# Minibinder edits against a Streptomyces SLOG family protein

The target was a SLOG family protein from Streptomyces, or possibly one domain of it. Its binding site consisted of helices rich in aromatic and aliphatic side chains, together with adjoining loops.

Target sequence: MRVIATGSRKWANALAVYDALWDVYQKQHAFHLVHGACATGADALAAQWFRVAGQYLGCTVETFPANWAGRGKAAGPERNRRMVNAGADLVLPFPLPEGTGTQMTMQYAKEMGIKVRVIEP

Starting 91-residue minibinder: FRKALEKYFKNPKIYAARNGDYIVINVVSKQPDGETYLILSFVYNVKTGELKVTLNEYKDGKIRDVLSDEKEKEFRKIFEADLEEIKKELQ

Folding the sequences together gives this model.
């Protein structure tokens, strides 16, 4: 099972991220975690969860880092599109109301027919 | 186990599972400032008896390792005191 975790770099609620990822494990057991490898926010929390939980629970991880040097401001959206295009069984978006990047990614996933479970802040 | 952790963490949320030889426990607590989270983890290998303890702070979108030698000793003591009950509950 492939699960994309994607969210704001300013995401504050660490509990919500841990709650969502642990819930996936409780229902599906081992899964393949996919995230953007951002050093902050939802990506950082997903990466930490894998380090302190997922890897010992039989999970695997795949990352899609943005090419900031080559693409500038377009790097994040371009990376997010690559992540969704690689396919997923579930998208766990962590959006903030004032942010647009995560909102666009979750909408794109819906258009691709992927199940989306939005996590509130 | 929960009662002992409440001395260090306000309203801790505890997640636990066993996969093969590993027991994994994560403890997440929102700190009184309303903006900081502490994340405590125990990973125990039931075959080797090895226990890994981590403590991280999440604030302003960033994760920081905040485990001191003193806190590590205390958390190891807490885990070891309840180890047999933890094993029983996660069988």
């Amino acid at each position: 099972m492939r699960v994309i975790a994607t969210g704001s770099r300013k995401w504050a609620n660490a509990l919500a991220v841990y709650d969502a990822l642990w819930d996936v494990y409780q229902k599906q057991h081992a899964f393949h975690l996919v995230h953007g490898a951002c050093a902050t926010g939802a990506d950082a929390l997903a990466a930490q969860w894998f380090r302190v939980a997922g890897q010992y629970l039989g999970c695997t991880v795949e990352t899609f880092p943005a090419n900031w040097a080559g693409r500038g401001k377009a790097a994040g959206p371009e990376r997010n599109r690559r992540m969704v295009n690689a396919g997923a069984d579930l998208v766990l978006p962590f959006p903030l109301p004032e942010g647009t990047g995560t909102q666009m990614t979750m909408q794109y996933a819906k258009e691709m027919g992927i199940k989306v479970r939005v996590i509130e802040p | 186990f929960r009662k002992a952790l409440e001395k260090y963490f306000k309203n801790p949320k505890i997640y636990a599972a066993r996969n093969g030889d590993y027991i994994v426990i994560n403890v997440v607590s929102k700190q009184p400032d309303g903006e900081t989270y502490l994340i405590l983890s125990f990973v125990y290998n039931v075959k080797t008896g090895e226990l890994k303890v981590t403590l991280n702070e999440y604030k302003d979108g960033k994760i920081r390792d905040v485990l001191s030698d003193e806190k590590e000793k205390e958390f190891r003591k807490i885990f070891e005191a309840d180890l047999e009950e933890i094993k029983k509950e996660l069988q």

All structures and effects on binding described here were computed, not measured. Each mutant carried edits to the working design, meaning the best binder so far, and was compared with it.

## 1. N19I/T36I/Y37P/V43I

Binder Asn19 hydrogen-bonded to the backbone of target Tyr56 and Leu57, and binder Tyr37 to target Asn13. Val43 touched target Tyr56; Thr36 had no steady contact. The mutant was classified as affinity-reducing in the prediction. Those hydrogen bonds disappeared, and proline may also have distorted its strand.

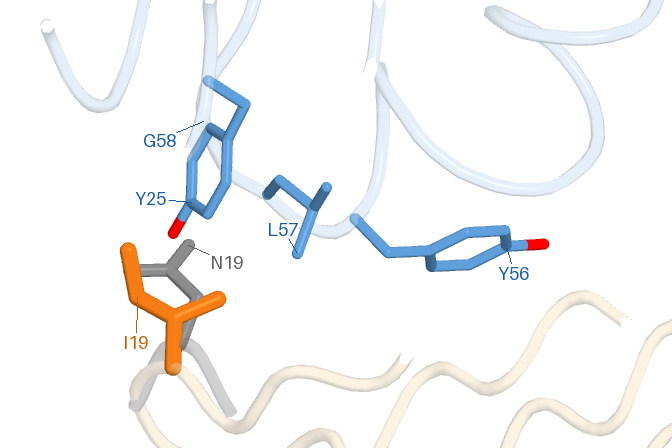
N19I (old side chain gray, new orange) with target Tyr25, Tyr56, Leu57 and Gly58 (blue). In every panel, a dashed line is a polar contact in that particular model; the text follows the consensus of the predictions, so the two can differ.

## 2. S29A/P32A/N56Y

Of these binder residues, only Asn56 reached the target, grazing its Gln48. Predicted affinity after the edits was about unchanged. The new tyrosine lay against target Gln48 and Val52 without evident benefit, and the starting design was kept.

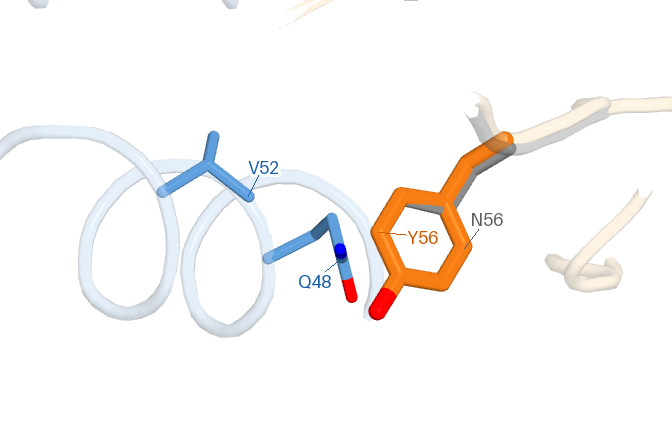
N56Y with target Gln48 and Val52.

## 3. Y15F/A16V/A17E

Binder Tyr15 lay against target Tyr18 and Trp22 and hydrogen-bonded to target Asp19. Ala16 grazed target Trp22, and Ala17 touched target Trp22 and Tyr25. The edits made little difference to modelled binding. Binder Phe15 kept the aromatic packing without the hydrogen bond, suggesting that the hydroxyl was dispensable.

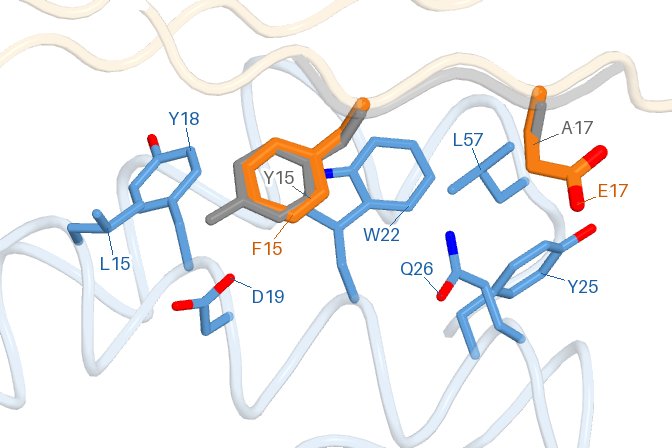
Y15F and A17E with target Tyr18, Asp19, Trp22, Tyr25 and Leu57.

## 4. S41N/N56Y/I63F

Binder Ser41 hydrogen-bonded to the target's Val52 backbone, Asn56 grazed its Gln48, and Ile63 rested on its Ala44, Leu45 and Gln48. Predicted binding was preserved. Binder Phe63 covered the same patch, which apparently had room for a ring, while Asn41 lost the hydrogen bond.

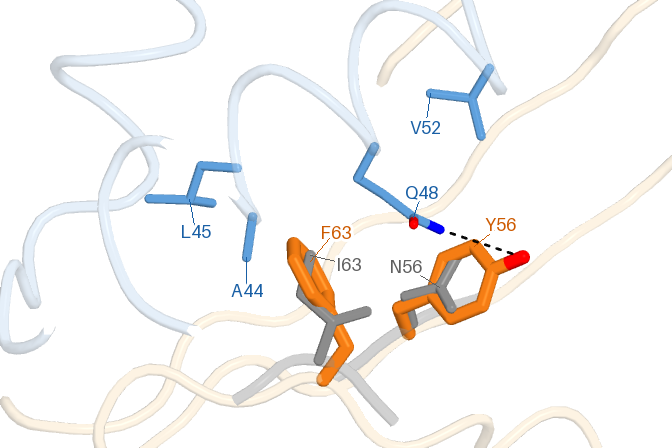
I63F and N56Y with target Ala44, Leu45, Gln48 and Val52.

## 5. R2L/N56K

Binder Arg2, in a loop, had no steady target contact, and Asn56, on strand 4, only brushed target Gln48. For this mutant, predicted affinity rose, and it became the working design. The longer Lys56 settled against target Gln48, and binder Tyr37 gained contact with target Leu15. That packing may have helped, although neither edit was tested alone.

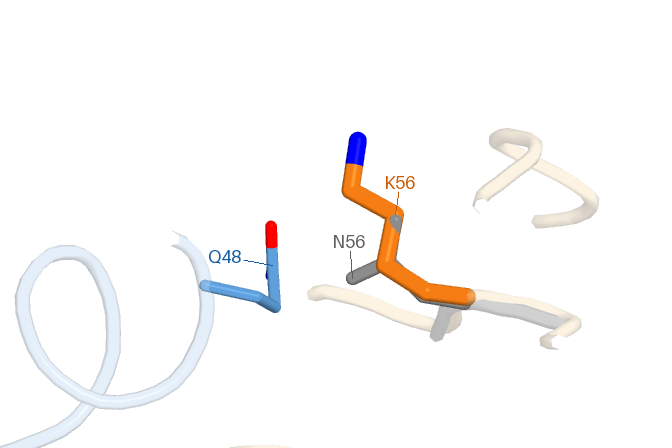
N56K with target Gln48.

## 6. S41D/G61S

Binder Ser41 hydrogen-bonded to target Val52, and loop residue Gly61 shared a backbone hydrogen bond with target Gly41. Against the working design, the mutant ranked about equally for predicted binding. Ser61 added hydrogen bonds to the target's Arg9 and Lys10 backbone, while Asp41 lost its bond. Gain and loss may have cancelled.

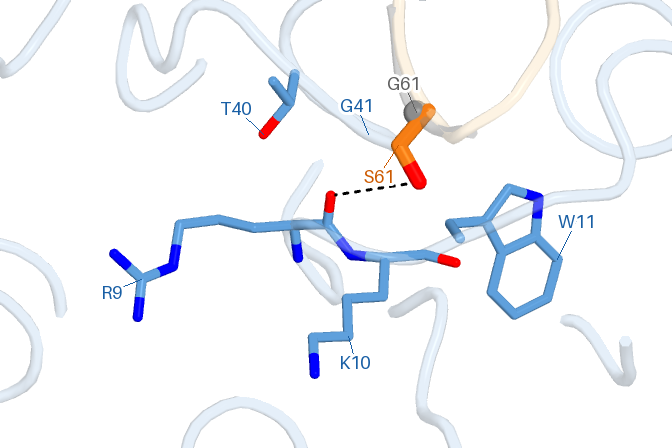
G61S with target Arg9, Lys10 and Gly41.

## 7. K13R/A16D/I39W/S41F

Binder Lys13 formed a salt bridge with target Asp19, and Ala16 grazed target Trp22. On strand 3, Ile39 and Ser41 met target Tyr18 and Val52, respectively. The mutant was classified as strongly affinity-reducing in the prediction. The salt bridge survived and both aromatics added contacts, but binder Asn26 and Val28 lost target Tyr18. The added bulk probably displaced these neighbours.

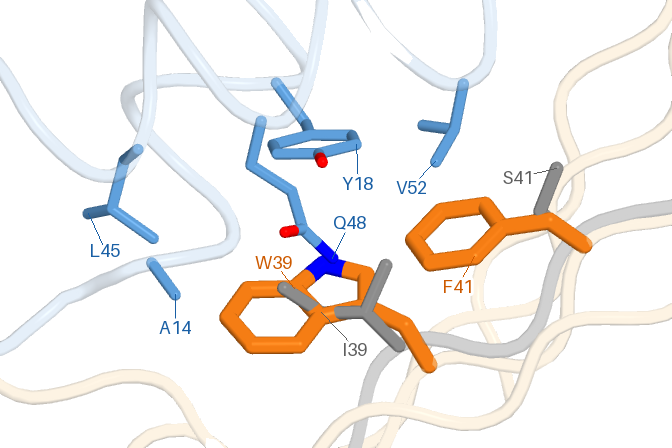
I39W and S41F with target Ala14, Tyr18, Leu45 and Val52.

## 8. N26S/S41D/G61S

Binder Asn26 hydrogen-bonded to target Trp22 and, like Ser41, to the target's Val52 backbone; Gly61 paired with target Gly41. Computed affinity after the edits was essentially unchanged. Both bonds to Val52 went, but Ser26 kept the Trp22 bond and Ser61 again engaged target Arg9 and Lys10, perhaps compensating.

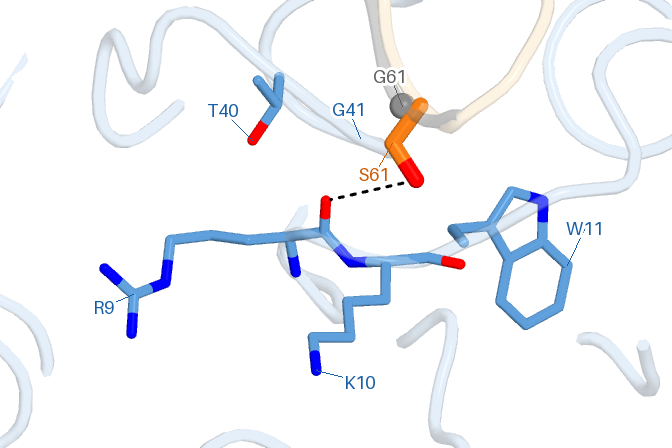
G61S beside target Arg9, Lys10, Thr40 and Gly41.

## 9. N26M/V28R/V43F/Y58K

Binder Asn26 and Val28 contacted target Tyr18, and Val43 met target Tyr56. Binder Tyr58 hydrogen-bonded to the target's Trp11 backbone and nestled against its Ala12, Ala14 and Leu45. The edits made predicted binding far weaker. No reliable pose emerged, so the cause was uncertain, though placing charges at two hydrophobic contacts was a plausible one.

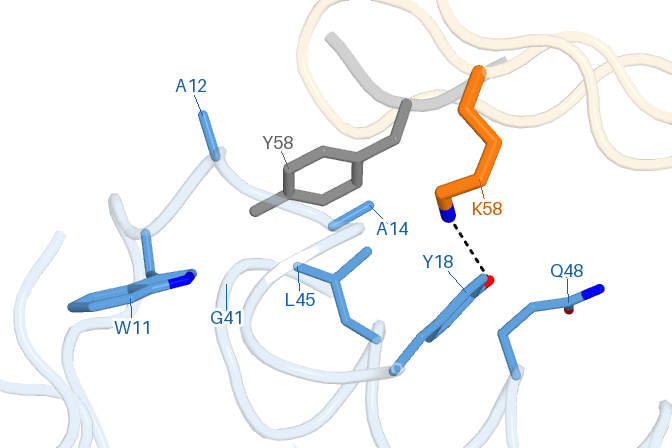
Y58K with target Trp11, Ala12, Ala14 and Leu45.

## 10. K13R/N26D/Y37R/S41R

Binder Lys13 paired with target Asp19, Asn26 and Ser41 bonded to the target's Val52 backbone, and Tyr37 covered target Asn13 through Leu15. Modelled binding was severely impaired. Arg13 kept the salt bridge, but Arg37 touched only target Ala14, and both Val52 bonds vanished. Mutant 8 had tolerated losing those bonds, making the arginines at 37 and 41 likelier causes.

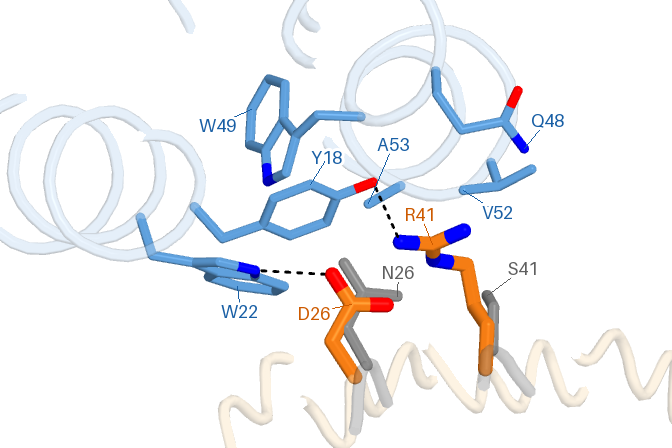
N26D and S41R with target Tyr18, Trp22 and Val52.

## 11. Y8K/G61S/E70S

Binder Gly61 paired with target Gly41, while helix residues Tyr8 and Glu70 had no steady target contact. For this mutant, predicted affinity rose, and all three edits were carried forward. Ser61 kept the pairing, hydrogen-bonded to the target's Arg9 backbone and touched its Lys10. A small hydroxyl side chain plausibly suited this loop, but G61S had been neutral in other combinations, so the helix edits may have contributed.

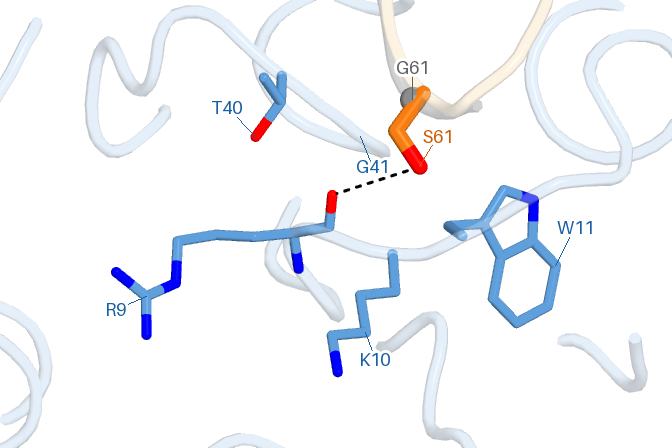
G61S with target Arg9, Lys10, Trp11 and Gly41.

## 12. Y15E/S41N/V43N

Binder Tyr15 covered target Tyr18, Asp19 and Trp22; Ser41 and Val43 met target Val52 and Tyr56, respectively. The computed classification was strongly affinity-reducing. The complex could not be modelled with confidence. Since mutant 4 had tolerated S41N, likelier causes were a negative charge near target Asp19 and lost hydrophobic surface at binder positions 15 and 43.

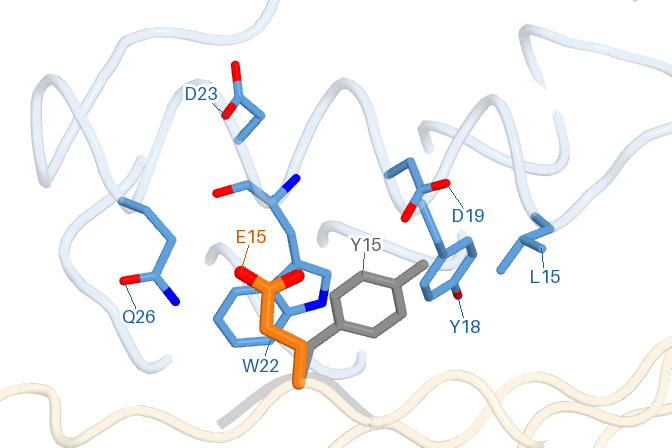
Y15E laid onto the earlier design's pose, with target Tyr18, Asp19 and Trp22.

## 13. N19R/Y37D/D82S

Binder Asn19 hydrogen-bonded to the target's Tyr56 backbone and Tyr37 to its Asn13; Asp82 had no steady contact. Predicted affinity after the edits was about unchanged. Arg19 and Asp37 bonded instead to the backbone of target Leu57 and Ala14, respectively, perhaps replacing what was lost.

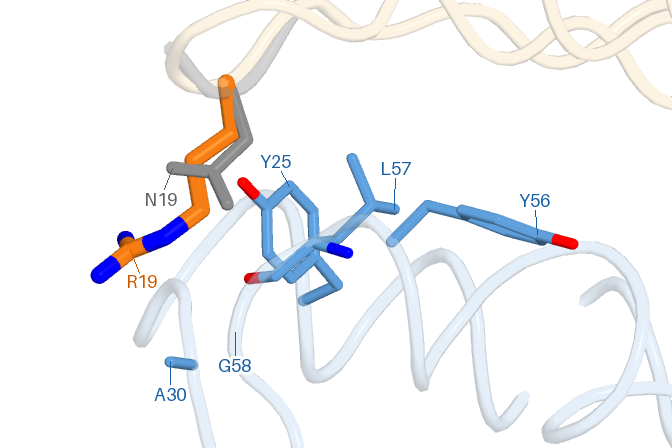
N19R with target Tyr56, Leu57 and Gly58.

## 14. F1D/Y15M/S41D/T54S

Binder Tyr15 hydrogen-bonded to target Asp19 and Ser41 to target Val52, which Thr54 grazed; Phe1 had no steady contact. The edits made predicted binding stronger and entered the working design. Met15 kept the packing against target Tyr18 and Trp22, and binder Lys52 gained a hydrogen bond to target Tyr56, while the hydrogen bonds to Asp19 and Val52 went. Flexible methionine often fits well against aromatic rings, but no single edit could be credited.

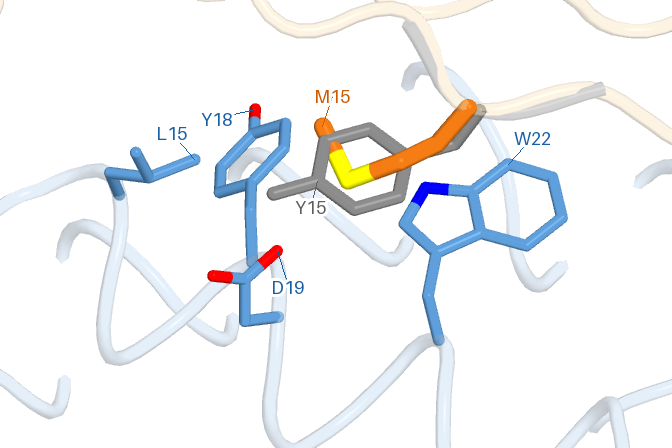
Y15M with target Leu15, Tyr18, Asp19 and Trp22.

## 15. Y22V/Y37K/I39Y/K56L

Binder Tyr22, Tyr37, Ile39 and Lys56 touched target Tyr56, Asn13, Tyr18 and Gln48, respectively. Predicted binding was impaired. Leu56 kept its contact, but Val22 hardly reached the target and Lys37 lost hold. Binder Val28 also lost target Tyr18, as in mutant 7, suggesting crowding by a ring at position 39.

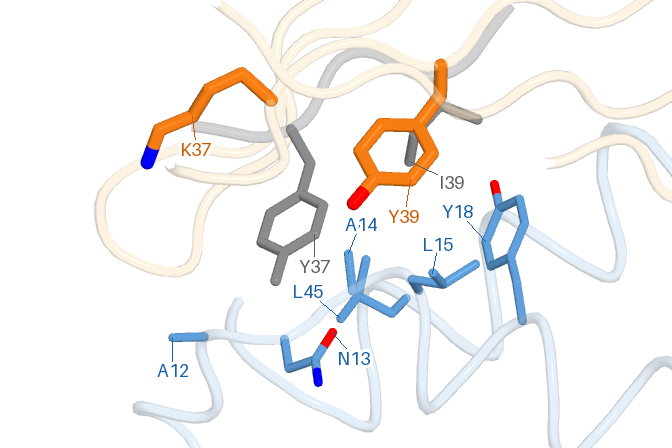
I39Y and Y37K with target Asn13, Ala14 and Tyr18.

## 16. V28I/K56Y

Binder Val28 lay against target Leu15 and Tyr18, and Lys56 against target Gln48. For this mutant, expected affinity stayed level. Both replacements kept the same partners, so position 28 apparently had room for a slightly larger aliphatic side chain.

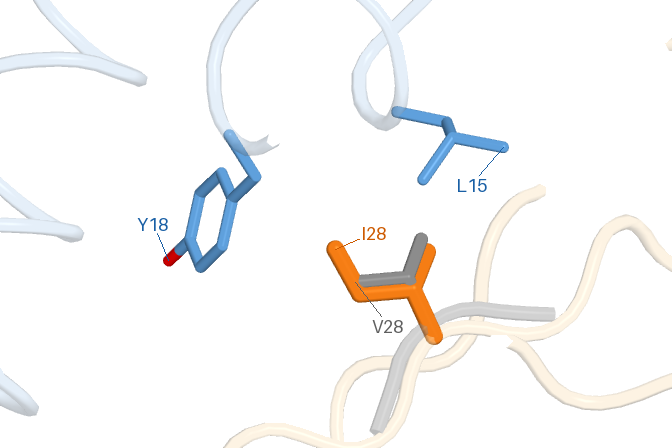
V28I with target Leu15 and Tyr18.

## 17. R18E/Y37K/I39V/S61N

Binder Arg18 grazed target Tyr25, Tyr37 bonded to target Asn13, Ile39 touched target Tyr18, and Ser61 bridged target Arg9, Lys10 and Gly41. Against the working design, the mutant ranked far lower for predicted binding. Asn61 still bonded to both loops, but Lys37 only brushed Asn13, binder Val28 lost Tyr18, and binder Tyr58 traded its bond to target Trp11 for one to Tyr18. Several losses probably added up.

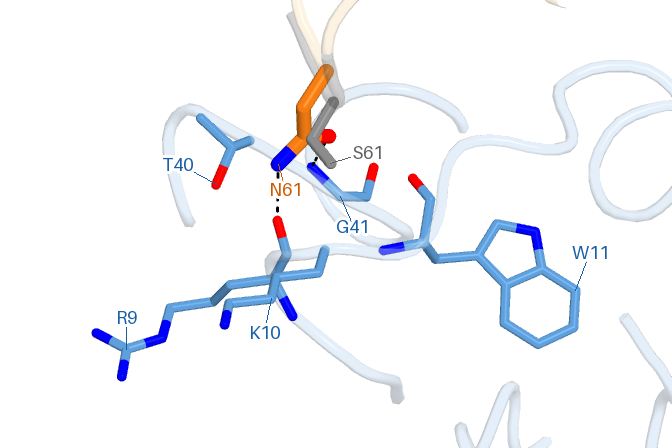
S61N with target Arg9, Lys10, Thr40 and Gly41.

## 18. V28Y/I39V/D41E/Y58F

Binder Val28 and Ile39 met target Tyr18, Asp41 touched target Val52, and Tyr58 hydrogen-bonded to the target's Trp11 backbone. The predicted classification was strongly affinity-reducing. No dependable pose was available to explain it. Crowding at binder positions 28 and 41 and removal of the Tyr58 hydroxyl were possible causes.

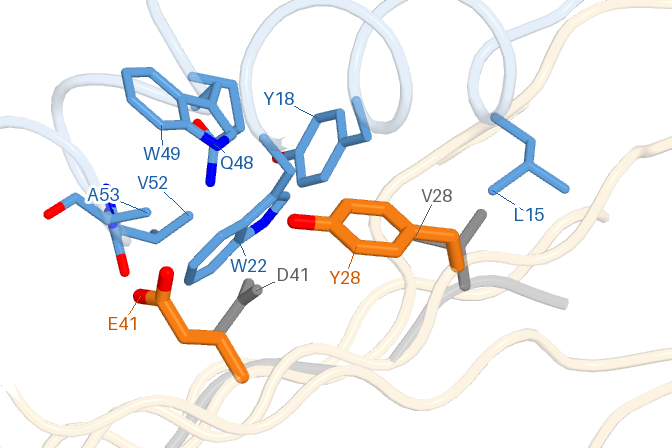
V28Y and D41E laid onto the earlier design's pose, with target Leu15, Tyr18 and Val52.

## The final design and the target's preferences

Mutant 14 was the overall best, with predicted binding far better than the start. It carried F1D/R2L/Y8K/Y15M/S41D/T54S/N56K/G61S/E70S.

Final sequence: DLKALEKKFKNPKIMAARNGDYIVINVVSKQPDGETYLILDFVYNVKTGELKVSLKEYKDSKIRDVLSDSKEKEFRKIFEADLEEIKKELQ

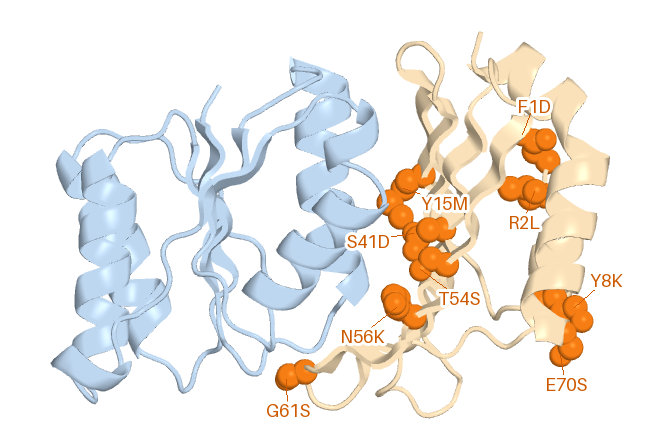
The final complex, with the target pale blue, the binder pale orange and side chains changed from the start as orange spheres.

The predictions favored a binder sheet presenting modest hydrophobic side chains (Met15, Val24, Val28, Ile39 and Val43) to target Tyr18, Trp22 and Tyr56, with small polar residues at binder positions 26 and 41. Around that core, they favored residues that both packed and hydrogen-bonded: binder Asn19, Tyr37, Tyr58 and Ser61. Binder position 56 accepted lysine or tyrosine, and 63 isoleucine or phenylalanine.

Although edits were always combined, leaving individual effects uncertain, the predictions disfavored binders with rings at 28 or 39, long or bulky residues at 41, proline or positive charge at 37, charge at 15 or 28, or replacements for Val43 or Tyr58.